# Mutating a nanobody against a bacterial helical backbone metal receptor

The target is a bacterial helical backbone metal receptor, or possibly one domain of it.

Target sequence: KENLITPNPKLRACYLIWKDPYMTVGADTFIHDMLSHCGFENVFGNQLRYPVITVDDIRKANPSHLFLSSEPYPFSEKHIEALQKEFPITNIQFV

Starting nanobody, numbered sequentially rather than by an antibody scheme: QVQLQESGGGLVQPGGSLRLSCAASGTTAILYIMGWYRQAPGKERELVASITYTGSPYYAESVEGRFTISRDNVKNTLYLQMNSLKPEDTAMYYCRDFDRGSWGQGTQVTVSS

The two are predicted to dock like this:
Amino acid sequence: KENLITPNPKLRACYLIWKDPYMTVGADTFIHDMLSHCGFENVFGNQLRYPVITVDDIRKANPSHLFLSSEPYPFSEKHIEALQKEFPITNIQFV
Amino acid sequence: QVQLQESGGGLVQPGGSLRLSCAASGTTAILYIMGWYRQAPGKERELVASITYTGSPYYAESVEGRFTISRDNVKNTLYLQMNSLKPEDTAMYYCRDFDRGSWGQGTQVTVSS
């Protein structure tokens, strides 16, 4: 009899591409597909295009990883510092 | 699918001004984020400025205060007003649609003393 194989949960990620306001990526974007290829679940993958989000939206989605773009908005070390204060246990990286 | 055509480049003296345009065609979809990049001979292509559909801009430190990015969403056209031009601004300037990764063919800006 066949067994049902349940895959392990992927690591959950949010990818930021803009600041003031923060903008992320939805399911119909290249970056979403890239996250999936690298083994991440996009926590905003239920949205399309480039939604505007807040810190509270990110907190509610509770990603384990927060990726910060080099383009079209080049995030810097000061942005990591600010976000790490908001998300102390989140892995925050430049990409 | 999206086609980007830059124009407005040319030869200008230091301290002069140019206005670049980039017309987008081949789609009715919203181009959410667009930008200007430049590449000088022997250098890597670099981001100059970018702008969201709602008009929120970003500028590279080297051009802030001298260049202004803008867009006309009705005409689907991106602009770069370049003032106080310096020889270091000499480069091929490219328009980019960030979402699709599309590039225009480029327009040459030469600032010569």

Every structure and outcome here is a computed prediction, and none has been tested in the lab.

## Mutant 1: tryptophan in place of Asp99

After tryptophan takes the place of the nanobody's Asp99, the predicted affinity for the target is much lower. In the starting design, this CDR3 aspartate forms a salt bridge with the target's Arg49 and hydrogen bonds to the neighboring Tyr50 while resting against it. With tryptophan, the nanobody has no reliable placement on the target. A bulky, uncharged ring is probably a poor substitute for a short acid beside these polar partners. The starting design remains the baseline.

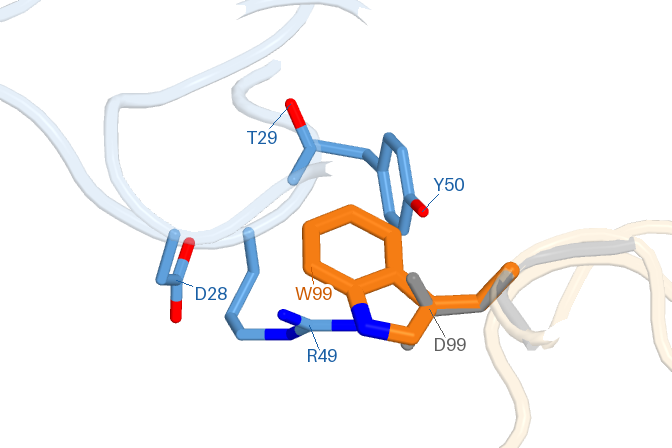
Tryptophan (orange) in place of Asp99 (gray), with the mutant laid onto the baseline's pose and target residues, including Arg49 and Tyr50, in blue. Each close-up shows one of several predicted models, with close polar atoms joined by dashes; a bond that most other predictions lack is treated as absent in the text.

## Mutant 2: histidine in place of Ser56, glycine in place of Tyr58, leucine in place of Phe98

Modeled here are histidine, glycine and leucine at nanobody positions 56, 58 and 98, and together they appear to impair binding severely. In the baseline's CDR2, Ser56 hydrogen bonds to the target's Trp18 and the backbone of its Asp20, while Tyr58 lies against target Trp18, Tyr73 and Pro74. In CDR3, Phe98 covers target Glu71 and Pro72.

The mutant yields no trustworthy complex. Removing aromatic surface and enlarging a small polar residue could each hurt, but their effects cannot be separated. All three mutations are dropped.

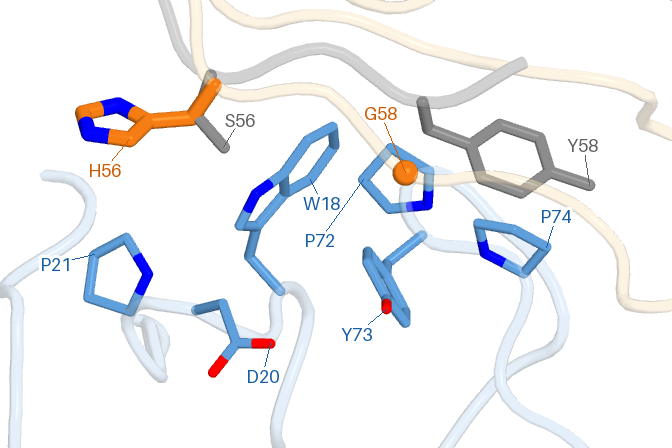
Histidine in place of Ser56 and glycine in place of Tyr58, with target Trp18, Asp20, Pro21, Pro72, Tyr73 and Pro74.

## Mutant 3: leucine in place of Ile51

The predicted change in binding for leucine in place of the nanobody's Ile51 is an increase. Either side chain at this CDR2 position only grazes the target's Trp18. The visible difference lies elsewhere, as the nanobody's Ile33 gains contact with target Tyr50. The benefit may therefore be indirect, with a reshaped hydrophobic side chain nudging the nearby loops. This mutant becomes the baseline.

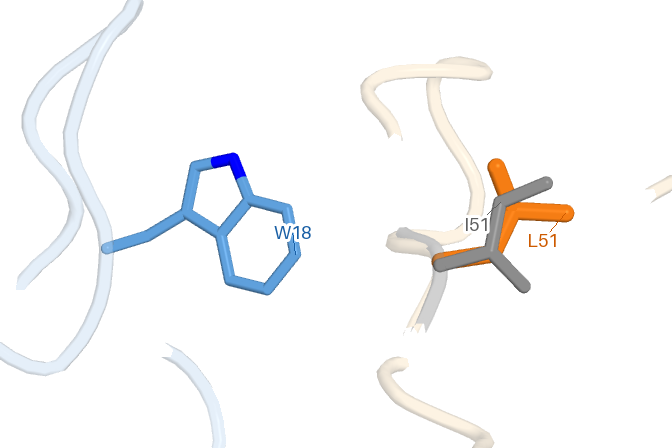
Leucine in place of Ile51, near target Trp18.

## Mutant 4: phenylalanine in place of Ile33

After phenylalanine replaces the nanobody's Ile33, the computed affinity is far lower. The isoleucine, in CDR1, sits against the target's Tyr50 and Pro72, offering a hydrocarbon surface to their rings. The mutant's position on the target is too uncertain for new contacts to be read. Phenylalanine is also hydrophobic, so its larger, stiffer shape may fit poorly among this baseline's surrounding residues. Ile33 stays.

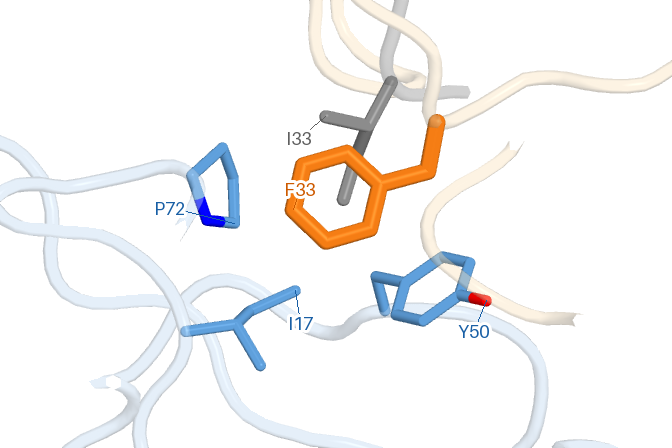
Phenylalanine in place of Ile33, with target Ile17, Tyr50 and Pro72.

## Mutant 5: asparagine in place of Tyr32

This model has asparagine in place of the nanobody's Tyr32, which appears to weaken binding greatly. The CDR1 tyrosine leans on the target's Arg49 and Tyr50. Asparagine keeps only the contact with Tyr50, and farther away the nanobody's Ser56 loses its hydrogen bond to target Trp18. A broad aromatic face suits both arginine and tyrosine, and a short amide probably cannot span the pair. The baseline is unchanged.

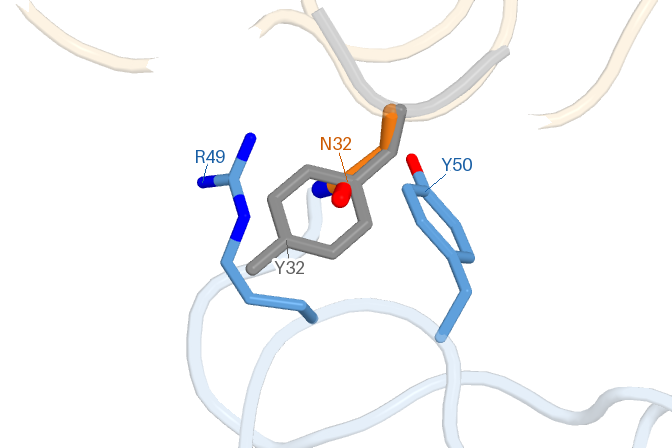
Asparagine in place of Tyr32, with target Arg49 and Tyr50.

## Mutant 6: proline in place of Ile33

For proline in place of the nanobody's Ile33, the expected change in binding is a large decrease. Where isoleucine met the target's Tyr50 and Pro72, there is now no dependable interface to inspect. Proline has less reach, restricts the backbone and lacks an amide hydrogen, so it may distort CDR1 as well as remove packing. The mutation is discarded.

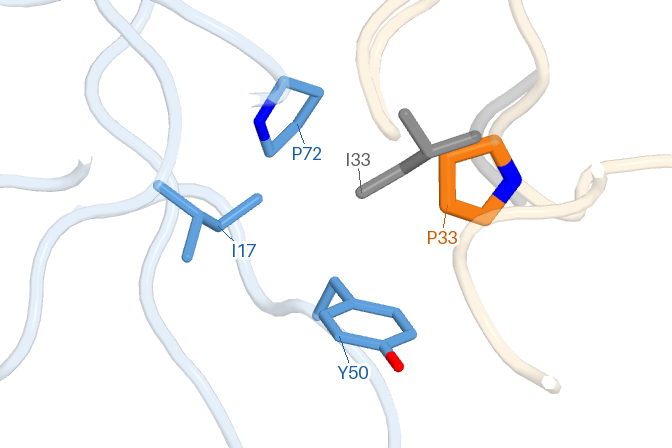
Proline in place of Ile33, laid onto the baseline's pose, with target Ile17, Tyr50 and Pro72.

## Mutant 7: tyrosine in place of Leu51

With tyrosine in place of the nanobody's Leu51, the predicted affinity is about the same. Like leucine, it hardly reaches the target's Trp18, but other contacts shift. The nanobody's Ser50 now packs against target Pro72, and its Phe98 reaches target Ile31. Meanwhile, its Ser56 lets go of target Trp18 and the Asp20 backbone. These gains and losses plausibly cancel, and the baseline keeps Leu51.

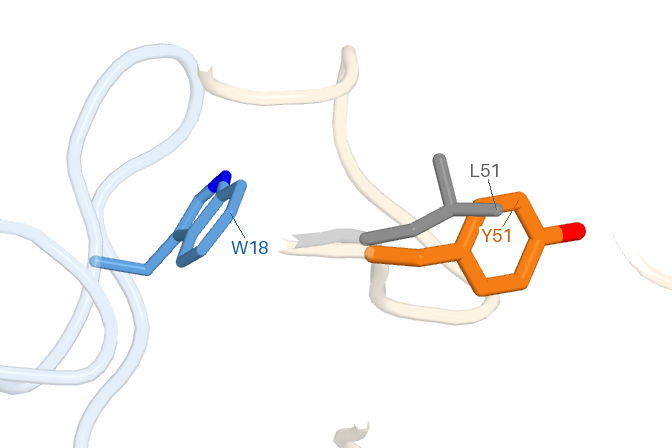
Tyrosine in place of Leu51, near target Trp18.

## Mutant 8: threonine in place of Tyr32, glutamate in place of Ser50 and of Asp99

Modeled in this case are threonine at nanobody position 32 and glutamate at positions 50 and 99, a combination that appears to impair binding heavily. In the baseline, Tyr32 and Asp99 engage the target's Arg49 and Tyr50. The nanobody's Ser50, in CDR2, touches target Trp18 and hydrogen bonds to the backbone of target Pro72.

No convincing bound arrangement emerges for the mutant. Threonine lacks tyrosine's ring, glutamate brings bulk and charge to the serine's spot, and the acid at 99 grows by a carbon. Any of these could be responsible, and none is kept.

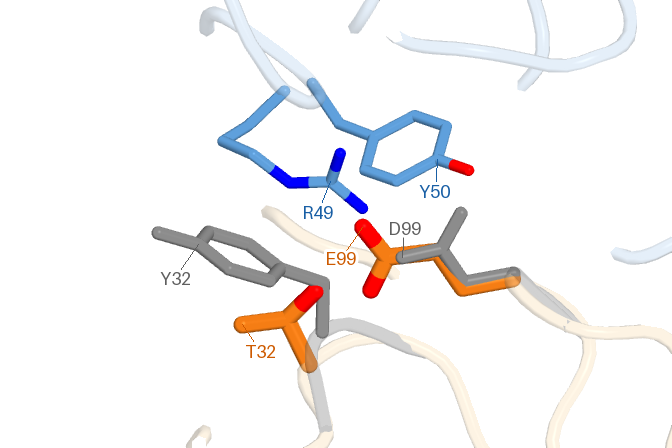
Glutamate in place of Asp99 and threonine in place of Tyr32, laid onto the baseline's pose, with target Arg49 and Tyr50.

## Mutant 9: valine in place of Asp99

The computed effect on binding of valine in place of the nanobody's Asp99 is a steep drop. Valine can make neither the salt bridge to target Arg49 nor a side-chain hydrogen bond to target Tyr50, and the nanobody cannot be placed with any certainty. Since a small hydrophobic residue fails here as tryptophan does, the missing polar chemistry seems a likelier cause than bulk alone. Asp99 stays.

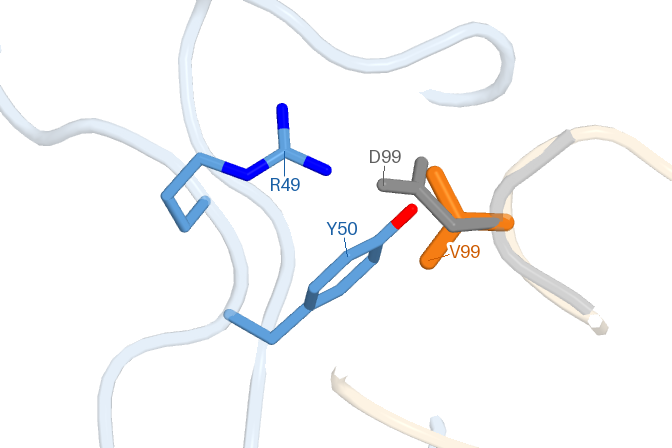
Valine in place of Asp99, laid onto the baseline's pose, with target Arg49 and Tyr50.

## Mutant 10: glutamine in place of Tyr32

After glutamine replaces the nanobody's Tyr32, the expected affinity is lower. Glutamine still touches the target's Arg49 and Tyr50, and the nanobody's Tyr53 gains contact with that same target tyrosine. Its extra length may explain why it costs less than asparagine, although a flexible amide probably packs less well than a ring. The baseline keeps Tyr32.

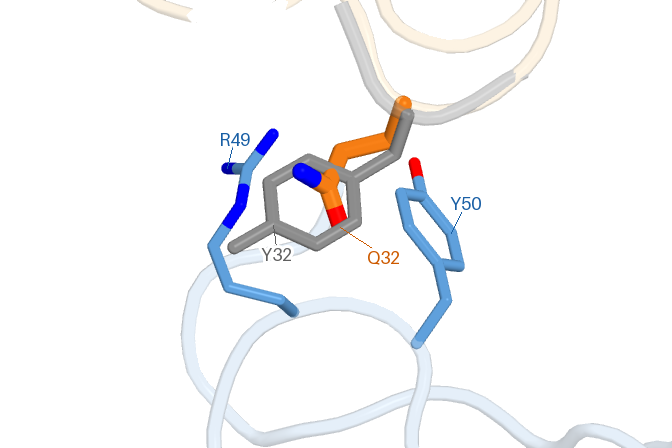
Glutamine in place of Tyr32, with target Arg49 and Tyr50.

## Mutant 11: isoleucine in place of Thr52

The mutation modeled here is isoleucine in place of the nanobody's Thr52, and it appears to impair binding. Either residue at this CDR2 position lies against the target's Trp18 and Met23, which should suit a hydrophobic side chain. However, the nanobody's nearby Ser56 loses its packing and hydrogen bond with target Trp18, along with its bond to the target's Asp20 backbone. In this version of the loop, isoleucine may displace the serine without offering enough in return. The baseline stands.

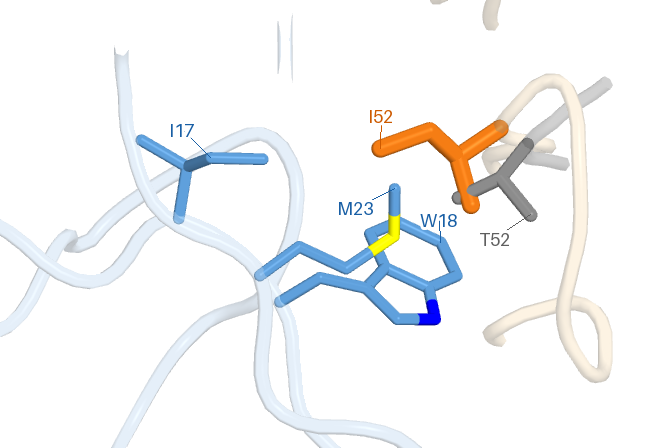
Isoleucine in place of Thr52, with target Ile17, Trp18 and Met23.

## Mutant 12: methionine in place of Ile33

The predicted change in binding for methionine in place of the nanobody's Ile33 is essentially none. Methionine keeps the contact with target Tyr50 and trades target Pro72 for Ile17. The nanobody's Tyr32 gains a hydrogen bond to target Arg49, and its Ser50 settles against target Pro72.

In exchange, the nanobody's Ser56 loses its hydrogen bonds to the target, and its Asp99 loses the salt bridge. Even that charge pair can apparently be offset when the aspartate's other contacts survive. Ile33 remains in the baseline.

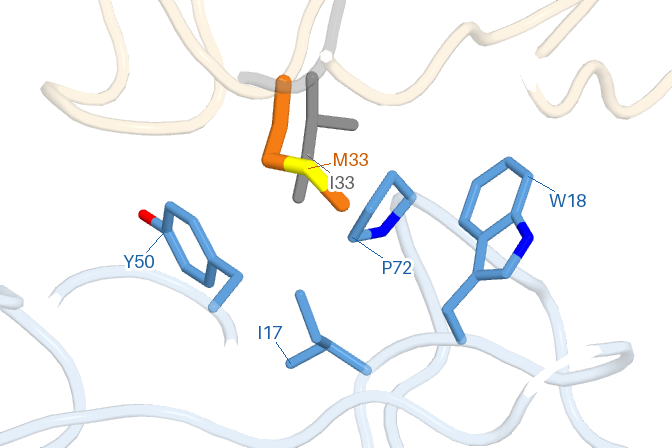
Methionine in place of Ile33, with target Ile17, Trp18, Tyr50 and Pro72.

## Mutant 13: alanine in place of Pro57

After alanine takes the place of the nanobody's Pro57, the modeled affinity is higher. This CDR2 position only brushes the target's Trp18 before and after, so the contacts do not explain the gain. One possibility is that removing proline's constraint helps the flanking Ser56 and Tyr58 sit more comfortably. Ala57 joins Leu51 in the baseline.

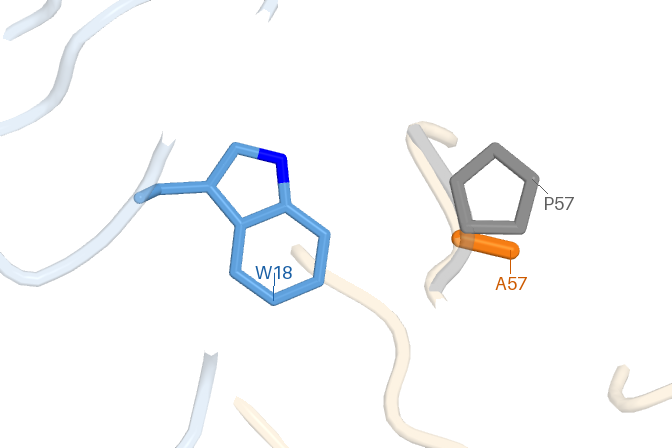
Alanine in place of Pro57, near target Trp18.

## Mutant 14: histidine in place of Tyr32

This time the model carries histidine in place of the nanobody's Tyr32, and binding appears to weaken. Histidine meets the target's Arg49 and Tyr50 just as tyrosine does, so no lost contact accounts for the result. Its smaller, more polar ring may simply cover them less well, which would agree with the asparagine and glutamine mutants. Tyr32 stays.

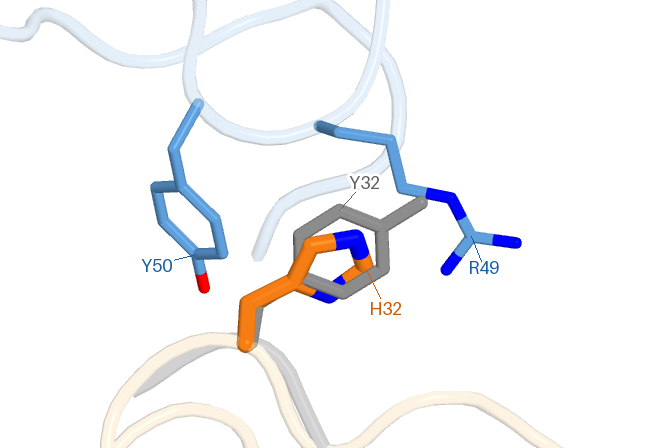
Histidine in place of Tyr32, with target Arg49 and Tyr50.

## Mutant 15: isoleucine in place of Thr52

On the current baseline, the computed change in binding for isoleucine in place of the nanobody's Thr52 is an increase. Isoleucine again retains threonine's contacts with target Trp18 and Met23, but now the nanobody's Ser56 keeps its hold. The nanobody's Ile33 also reaches target Met23, though its Tyr53 gives up a hydrogen bond to the backbone of target Tyr50.

The only sequence difference from mutant 11 is alanine in place of Pro57. A less constrained loop may be able to accept the more hydrophobic side chain without dislodging Ser56. Ile52 is carried forward.

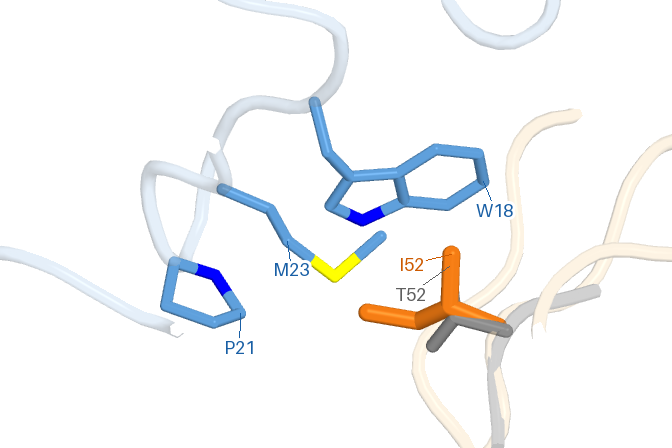
Isoleucine in place of Thr52, with target Trp18, Pro21 and Met23.

## Mutant 16: phenylalanine in place of Ile33, leucine in place of Met34, isoleucine in place of Leu51

After the nanobody receives phenylalanine at 33, leucine at 34 and isoleucine at 51, the predicted affinity is higher. Phe33 keeps isoleucine's contacts with the target's Met23, Tyr50 and Pro72 and extends to its Ile17 and Trp18. Nanobody position 34, also in CDR1, makes no consistent target contact with either side chain, and position 51, back to its starting residue, still only skims target Trp18. The nanobody's Tyr53 loses contact with target Met23, and its Tyr58 with target Trp18.

The ring's broad hydrophobic coverage is a tempting explanation, but phenylalanine alone fares very badly in mutant 4. Nanobody positions 34, 51, 52 and 57 all differ from that mutant, and any of them might help the ring fit. The gain belongs to the three mutations as a set, and all enter the baseline.

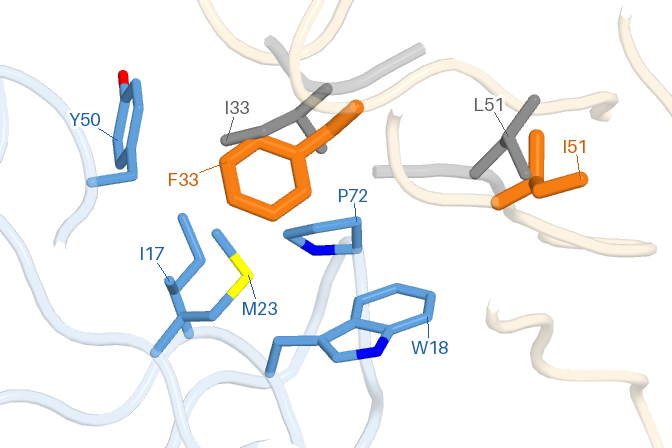
Phenylalanine in place of Ile33 and isoleucine in place of Leu51, with target Ile17, Trp18, Met23, Tyr50 and Pro72.

## The final design

Mutant 16 is the best design overall, with a confidently modeled interface and much stronger predicted binding than the starting nanobody. It differs from the start by Phe33, Leu34, Ile52 and Ala57.

Final sequence: QVQLQESGGGLVQPGGSLRLSCAASGTTAILYFLGWYRQAPGKERELVASIIYTGSAYYAESVEGRFTISRDNVKNTLYLQMNSLKPEDTAMYYCRDFDRGSWGQGTQVTVSS

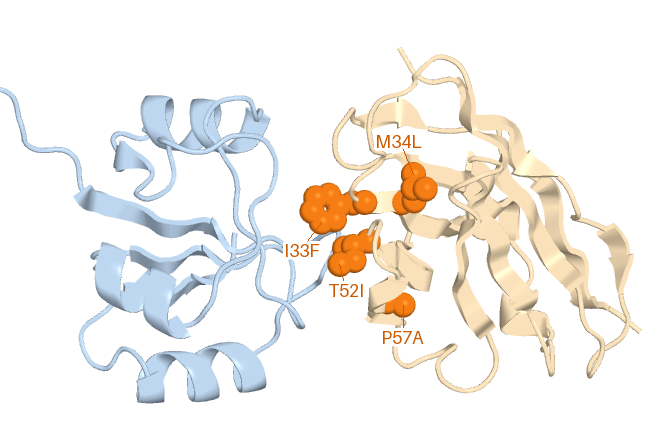
The whole final complex, with the target in pale blue, the nanobody in pale orange and the side chains that differ from the start as orange spheres.

## What this target wants from a binder

At the target's Arg49 and Tyr50, the predictions favor a broad aromatic ring and a short acid, supplied by the nanobody's Tyr32 and Asp99. Around target Ile17, Trp18 and Met23, they favor hydrophobic side chains at nanobody positions 33 and 52, in the right company: Ile52 helps once Ala57 is present, and Phe33 succeeds alongside Leu34, Ile51, Ile52 and Ala57. The nanobody's small, polar Ser50 and Ser56 add hydrogen bonds to the target's backbone and, for Ser56, to its Trp18.

Along the target loop from Glu71 to Pro74, the nanobody's Tyr37 and Arg96 meet the glutamate with a hydrogen bond and a salt bridge, while its Leu47, Tyr58 and Phe98 provide packing. None of these is mutated alone, so the case for them rests mainly on their modeled contacts.

The predictions disfavor smaller polar residues at nanobody position 32, proline at 33 and hydrophobic residues at 99, as well as mutations that dislodge Ser56 without compensating contacts. They also reward attention to positions such as 51 and 57, which hardly meet the target yet can change how the whole design fares.